User: The target is Rpo6, a subunit of DNA-directed RNA polymerase from Thermoprotei. The site spans helices, strands and loops, and the binder is a nanobody.

Target sequence: MSISLPKSPEEIIPPKKLTRFERARIIGARALQLSMGAPPFIDVSNLPKDPIIIAEKELEMGVLPLTIVRWLRGEVKQLIPVKWLIEEEKKEYYLIKQ

Starting nanobody: QVQLQESGGGLVQAGGSLRLSCAASGRTSSIYLMGWFRQAPGKEREFVAAVELSTGETYNADSVKGRFTISRDNAKNTVSLQMNSLKPEDTAVYYCAAAMGDFFFPLGGGYWGQGTQVTVSS

Backbone model:
């Protein structure tokens, strides 16, 4: 097994966004942590006390200190900070909007 | 269900050495990779090093290659990071992390670790 360590978002092997499957798994895993008492990374005073809603907001704000392991052909795994994928999504949105 | 406890941080002069340790407890049987991330003030969290627990294979970020050595002790559920030839740019909070499934989590000090501060003075 080998691990690919991108030095910057340019080296991410596409897609340069979270897949719907990855997004759902991140939200589910984080919501479980919150329901078990983990402290939020954001101010939740104006949010519903729903772990799924809080996790979705944390992910959207790019504050989750997570790294995704993606399985690639040939037993290569790529380690990608979730924050990089969120930021790449925002860049793509701005390019399309113009 | 998995808890990681970092230790070994501190203040050291440039060129010096420091050894970080991370102990895993709880339901550790699903962990296949353990390692370290670091975050300096105002910078993004970055990968430092990892070791695959079943094979002992190690991986290092280019910025620390040749200077940092990660090792494992499966009998004690620990990994260590030997940091040699330290530079001021290595100053950061270092977080232990474990991979289970598709996620590599910095779980130190409970669900989300506090990390351990490493400060390298000139």
């Amino acid at each position: 097994m080998s691990i690919s360590l991108p030095k910057s978002p340019e080296e991410i092997i596409p897609p340069k966004k979270l897949t719907r499957f990855e997004r759902a798994r991140i939200i589910g895993a984080r919501a479980l942590q919150l329901s078990m008492g983990a402290p939020p990374f954001i101010d939740v005073s104006n949010l519903p006390k729903d772990p799924i809603i809080i996790a979705e907001k944390e992910l959207e704000m790019g504050v989750l200190p997570l790294t995704i392991v993606r399985w690639l052909r040939g037993e290569v795994k790529q380690l990608i900070p979730v924050k990089w994928l969120i930021e790449e999504e925002k860049k793509e949105y701005y390019l399309i909007k113009q | 269900q998995v808890q990681l406890q970092e230790s070994g941080g501190g203040l050291v002069q440039a060129g010096g050495s420091l050894r970080l340790s991370c102990a895993a407890s709880g339901r550790t049987s699903s962990i296949y990779l353990m390692g370290w991330f670091r975050q300096a003030p105002g910078k993004e969290r970055e990968f430092v090093a990892a070791v695959e627990l079943s094979t002992g294979e190690t991986y290092n970020a280019d910025s620390v290659k040749g200077r940092f050595t990660i090792s494992r002790d499966n009998a004690k559920n620990t990994v260590s990071l030997q940091m040699n030839s330290l530079k001021p740019e290595d100053t950061a909070v270092y977080y232990c992390a474990a991979a289970m499934g598709d996620f590599f989590f910095p779980l130190g000090g409970g669900y989300w670790g506090q990390g351990t501060q490493v400060t390298v003075s000139s």

How do they meet?

Reply: All structures and effects here are computed rather than measured, with each outcome resting on how a structure prediction rates the interface. Numbering is sequential along each chain, not an antibody scheme.

In the binder's CDR3 loop, D102 and F104 form backbone hydrogen bonds with target strand residues V69 and T67, while F103 and F105 cover nearby hydrophobic side chains. CDR2 meets the target's N-terminus, and the framework adds contacts.

User: The first step is D102F with Y111N. What happens?

Reply: Besides its backbone bond, D102 forms a salt bridge with target R25, while Y111 grazes target Q33. The variant is a comparable predicted binder, so the start remains the working design. F102 keeps the backbone bond and lies against target E22, R25, I26 and I68; N111 has no stable contact. New packing may offset the lost charge pair.

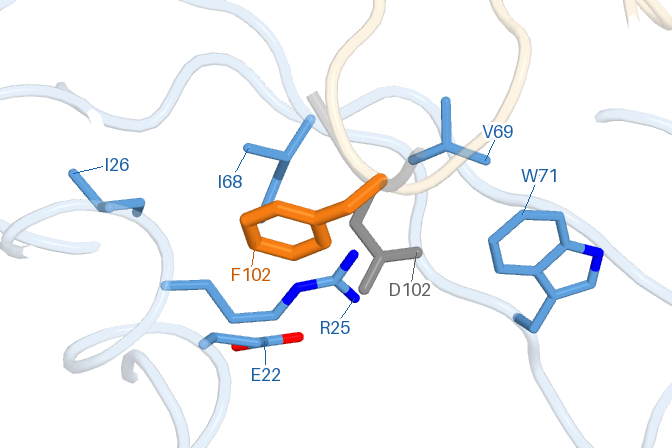
D102F near target E22, R25 and I26, with the old side chain gray, the new one orange and target residues blue. Dashes in these pictures mark polar contacts in a single prediction; only those that persist from model to model count as bonds in the text.

User: What about Y32L with F105W?

Reply: Y32, in CDR1, brushes target V69 and K77, and F105 rests on target L66. This is a poorer predicted binder and is dropped. No reliable pose emerges to show which edit is responsible.

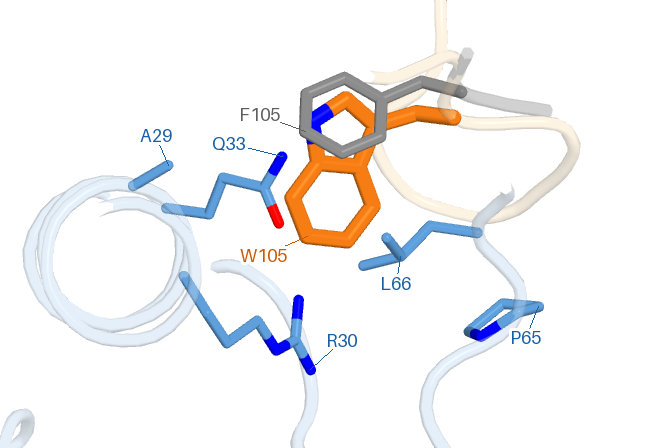
F105W near target A29, Q33 and L66.

User: And F103Y with Y111V?

Reply: F103 sits against target R25, I26 and I68, and Y111 skims target Q33. The pair gives a poorer predicted binder of uncertain placement and is not kept. A hydroxyl may suit that largely nonpolar patch badly, though the valine could also matter.

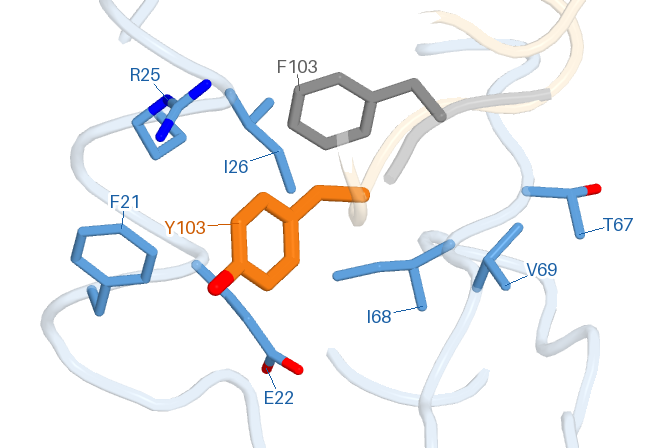
F103Y near target R25, I26 and I68.

User: What do P106G and G110I do?

Reply: Neither original CDR3 residue holds a steady target contact. The result is a far poorer predicted binder, with no dependable pose, and is discarded. Exchanging a rigid proline and a flexible glycine may alter the loop's shape.

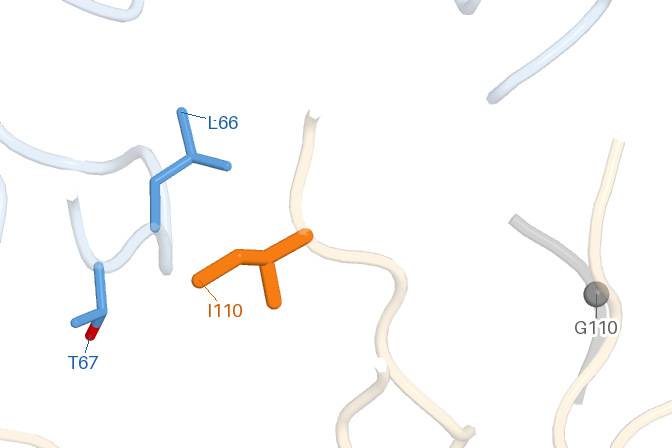
G110I overlaid on the earlier pose, beside target L66 and T67.

User: And Y32G alone?

Reply: This removes the ring that lightly touches target V69 and K77. It yields a poorer predicted binder, so Y32 stays. The pose is unresolved, but the tyrosine may support the binder's loops, which could also explain the Y32L step.

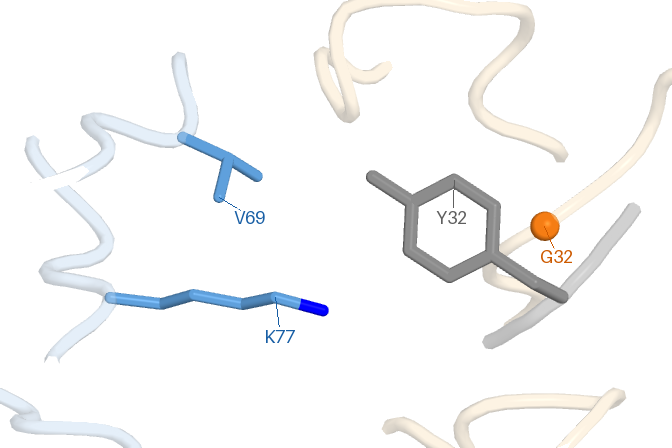
Y32G near target V69 and K77.

User: How does F105W fare with Y111G?

Reply: F105 contacts target L66, and Y111 only just reaches target Q33. This is a better predicted binder and becomes the working design. W105 spans target L66 and Q33, while G111 has no lasting contact. Binder F103 also gains target L66, and binder E52 loses target M1. The larger ring may cover more of the helix while glycine gives it room, but neither edit is isolated.

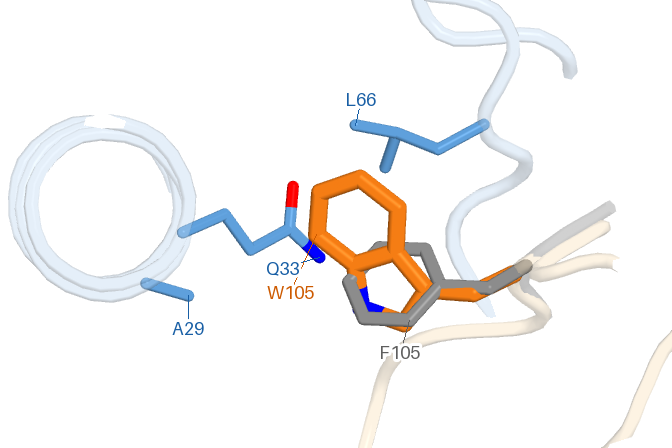
F105W beside target A29, Q33 and L66.

User: What does L107G change?

Reply: L107, in CDR3, has no consistent target partner. The variant is about as good a predicted binder and is not adopted. G107 makes no steady contact either, although the backbone of binder G109 gains a hydrogen bond to target Q33. The leucine seems dispensable.

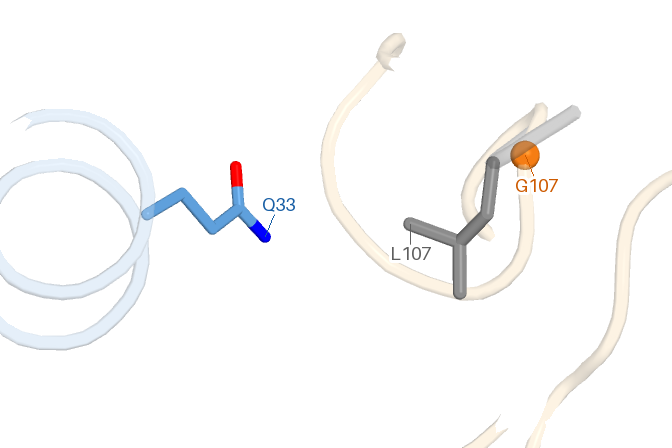
L107G with target Q33.

User: And F103L?

Reply: F103 now lies against target R25, I26, L66 and I68. Leucine makes a better predicted binder and is carried forward. L103 packs against only target I26, while binder D102 settles against target R25 and nears the like-charged target E22. The contacts alone do not explain the gain; a smaller hydrophobic side chain may fit more easily between helix and strand.

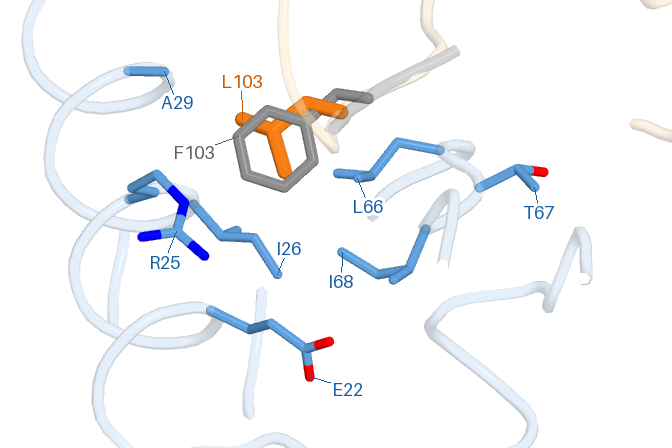
F103L near target R25, I26, L66 and I68.

User: What comes of F104Y with G110W?

Reply: F104 rests on target T67 and pairs with its backbone, and G110 grazes target Q33, A38 and P39. A far poorer predicted binder results, without a trustworthy pose, and both edits are dropped. Tryptophan may crowd the loop, though the added hydroxyl cannot be cleared of blame.

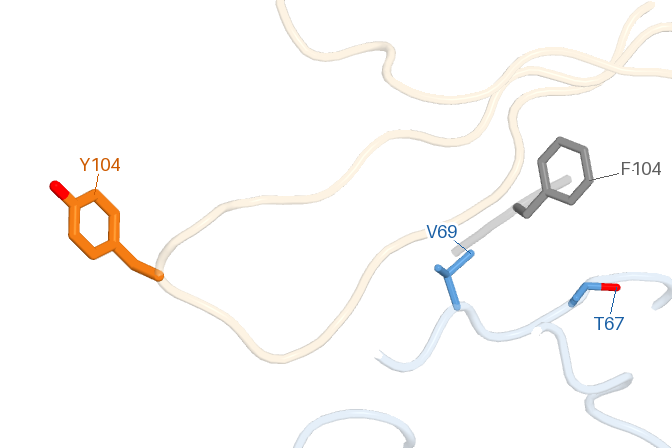
F104Y overlaid on the earlier pose, beside target T67 and V69.

User: And L103R with G111A?

Reply: L103 contacts target I26, and G111 brushes target Q33 and A38. The variant is a much poorer predicted binder, so the working design stands. Its placement is uncertain. A charge on the hydrophobic patch could be costly, as could losing glycine's flexibility.

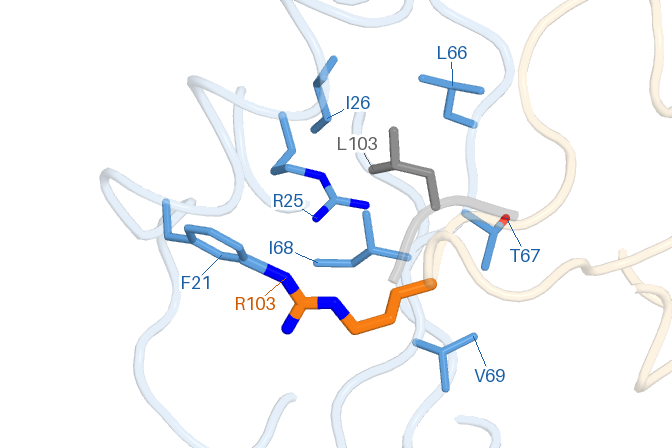
L103R near target R25, I26 and L66.

User: What about P106G with G109P?

Reply: P106 lightly touches target P65, and G109 has no regular partner. Together the edits give a better predicted binder, the new working design. The G106 backbone hydrogen-bonds to target Q33, and P109 skims target Q33 and M36. Relocating the proline may shape the loop to offer that bond. P106G is evidently acceptable here, which casts suspicion on G110I in the earlier step.

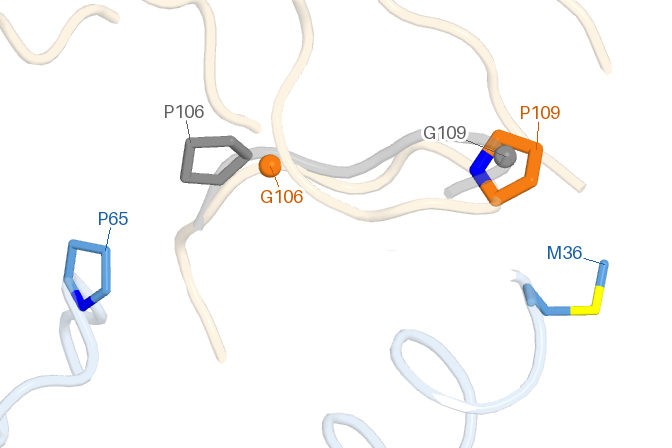
P106G and G109P with target M36 and P65.

User: How do E52Y and L103I fare?

Reply: In the working design, CDR2's E52 forms a salt bridge with target K77, and L103 touches target I26 and L66. This is a far poorer predicted binder and is set aside. Y52 lies against target M1 and K77, and I103 against target R25 and I26. Despite some new contacts elsewhere, binder W105 loses target R30 and binder G106 loses its bond to target Q33. The missing salt bridge or a loop shifted by isoleucine's branching could be responsible.

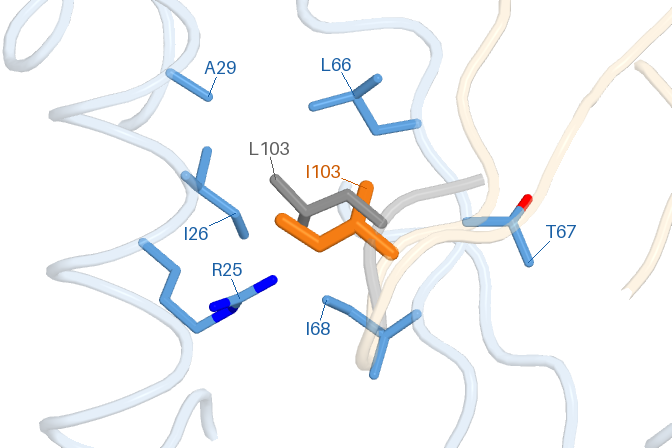
L103I near target R25, I26 and L66.

User: And L103P with G110L?

Reply: L103 rests on target I26 and L66, while G110 just reaches target Q33, M36 and A38. The pair makes a much poorer predicted binder, with no convincing pose, and is rejected. Proline may distort the neighboring backbone pairing, and leucine may not fit where glycine does.

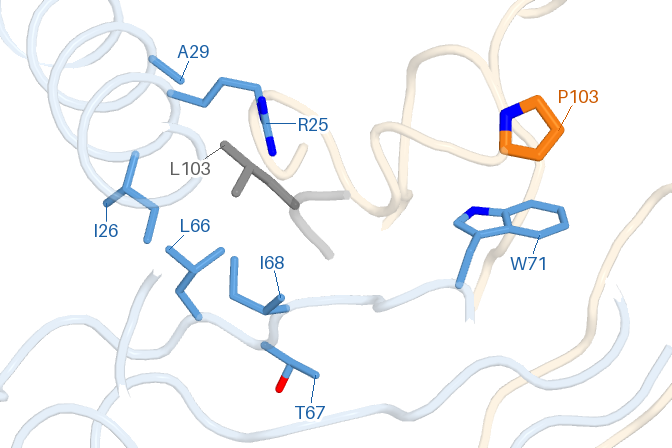
L103P overlaid on the earlier pose, near target I26 and L66.

User: What happens with L33N and G108L?

Reply: CDR1's L33 grazes target I3, V69 and L79, and G108 brushes target Q33. The outcome is a far poorer predicted binder, and neither edit is kept. With no reliable pose, the cause is open: asparagine may suit those nonpolar neighbors poorly, or leucine may strain CDR3.

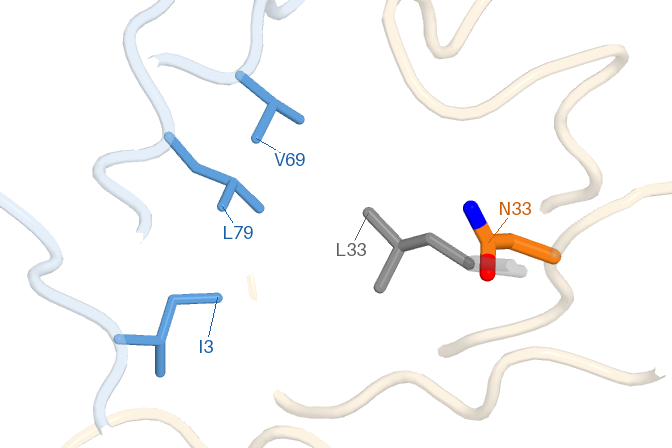
L33N near target I3, V69 and L79.

User: And P109K?

Reply: P109 makes glancing contact with target Q33 and M36. Lysine gives a far poorer predicted binder, so proline stays. K109 finds no steady partner, and although binder F104 gains target L79, binder G106 loses its bond to target Q33. This suggests that proline helps position the loop for that bond.

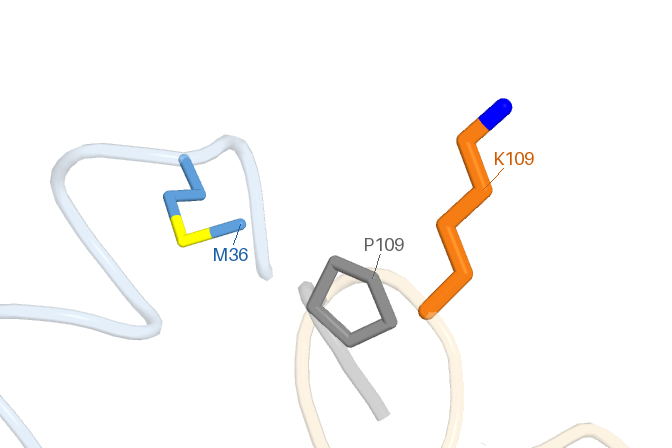
P109K with target M36.

User: What does G111S do?

Reply: G111 only skims target Q33. With serine the design is a much poorer predicted binder, so glycine is retained. S111 has no stable contact, binder F104 gains target L79, and framework E44 approaches the like-charged target E87. These contacts hardly explain so large an effect; this loop may need a backbone shape that favors glycine.

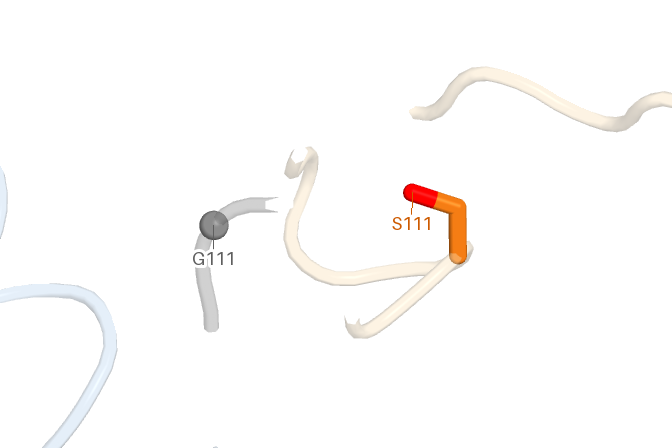
G111S, with the old binder overlaid on the new pose.

User: Which design is best overall?

Reply: The one carrying F103L, F105W, P106G, G109P and Y111G. It is a far better predicted binder than the start, with a confidently modelled interface.

Final sequence: QVQLQESGGGLVQAGGSLRLSCAASGRTSSIYLMGWFRQAPGKEREFVAAVELSTGETYNADSVKGRFTISRDNAKNTVSLQMNSLKPEDTAVYYCAAAMGDLFWGLGPGGWGQGTQVTVSS

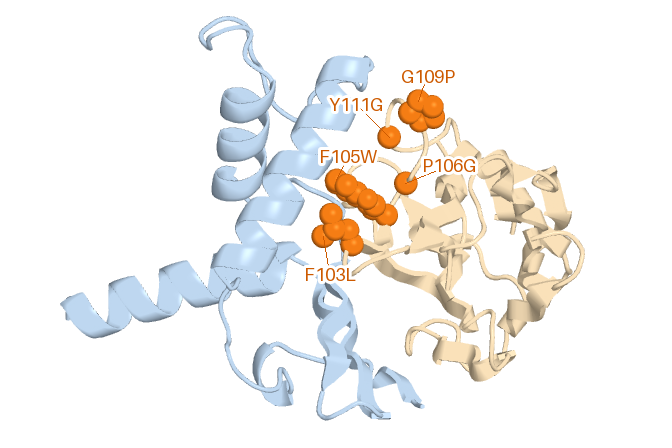
The final complex, with the target pale blue, the binder pale orange and side chains that differ from the start as orange spheres.

User: What does this target want from a binder?

Reply: The predictions favor a CDR3 whose backbone at 102 and 104 pairs with target V69 and T67. Position 102 appears to accept either aspartate or phenylalanine against target R25. Leucine suits 103, against target I26 and L66, and tryptophan at 105 covers target A29, R30, Q33 and L66. Binder G106 bonds to target Q33, in a loop probably shaped by P109 and G111.

Around this core, the binder's acidic E44, E52 and D62 pair with target K83, K77 and K7. Its aromatic F47 and Y59 together cover target I3, L5 and L79, and its R45 and W112 meet target P65.

The predictions disfavor glycine at binder position 32, lysine at 109 and serine at 111. Paired edits suggest, less firmly, avoiding polar residues, isoleucine or proline at 103, bulk at 108 or 110, and the loss of L33 or E52.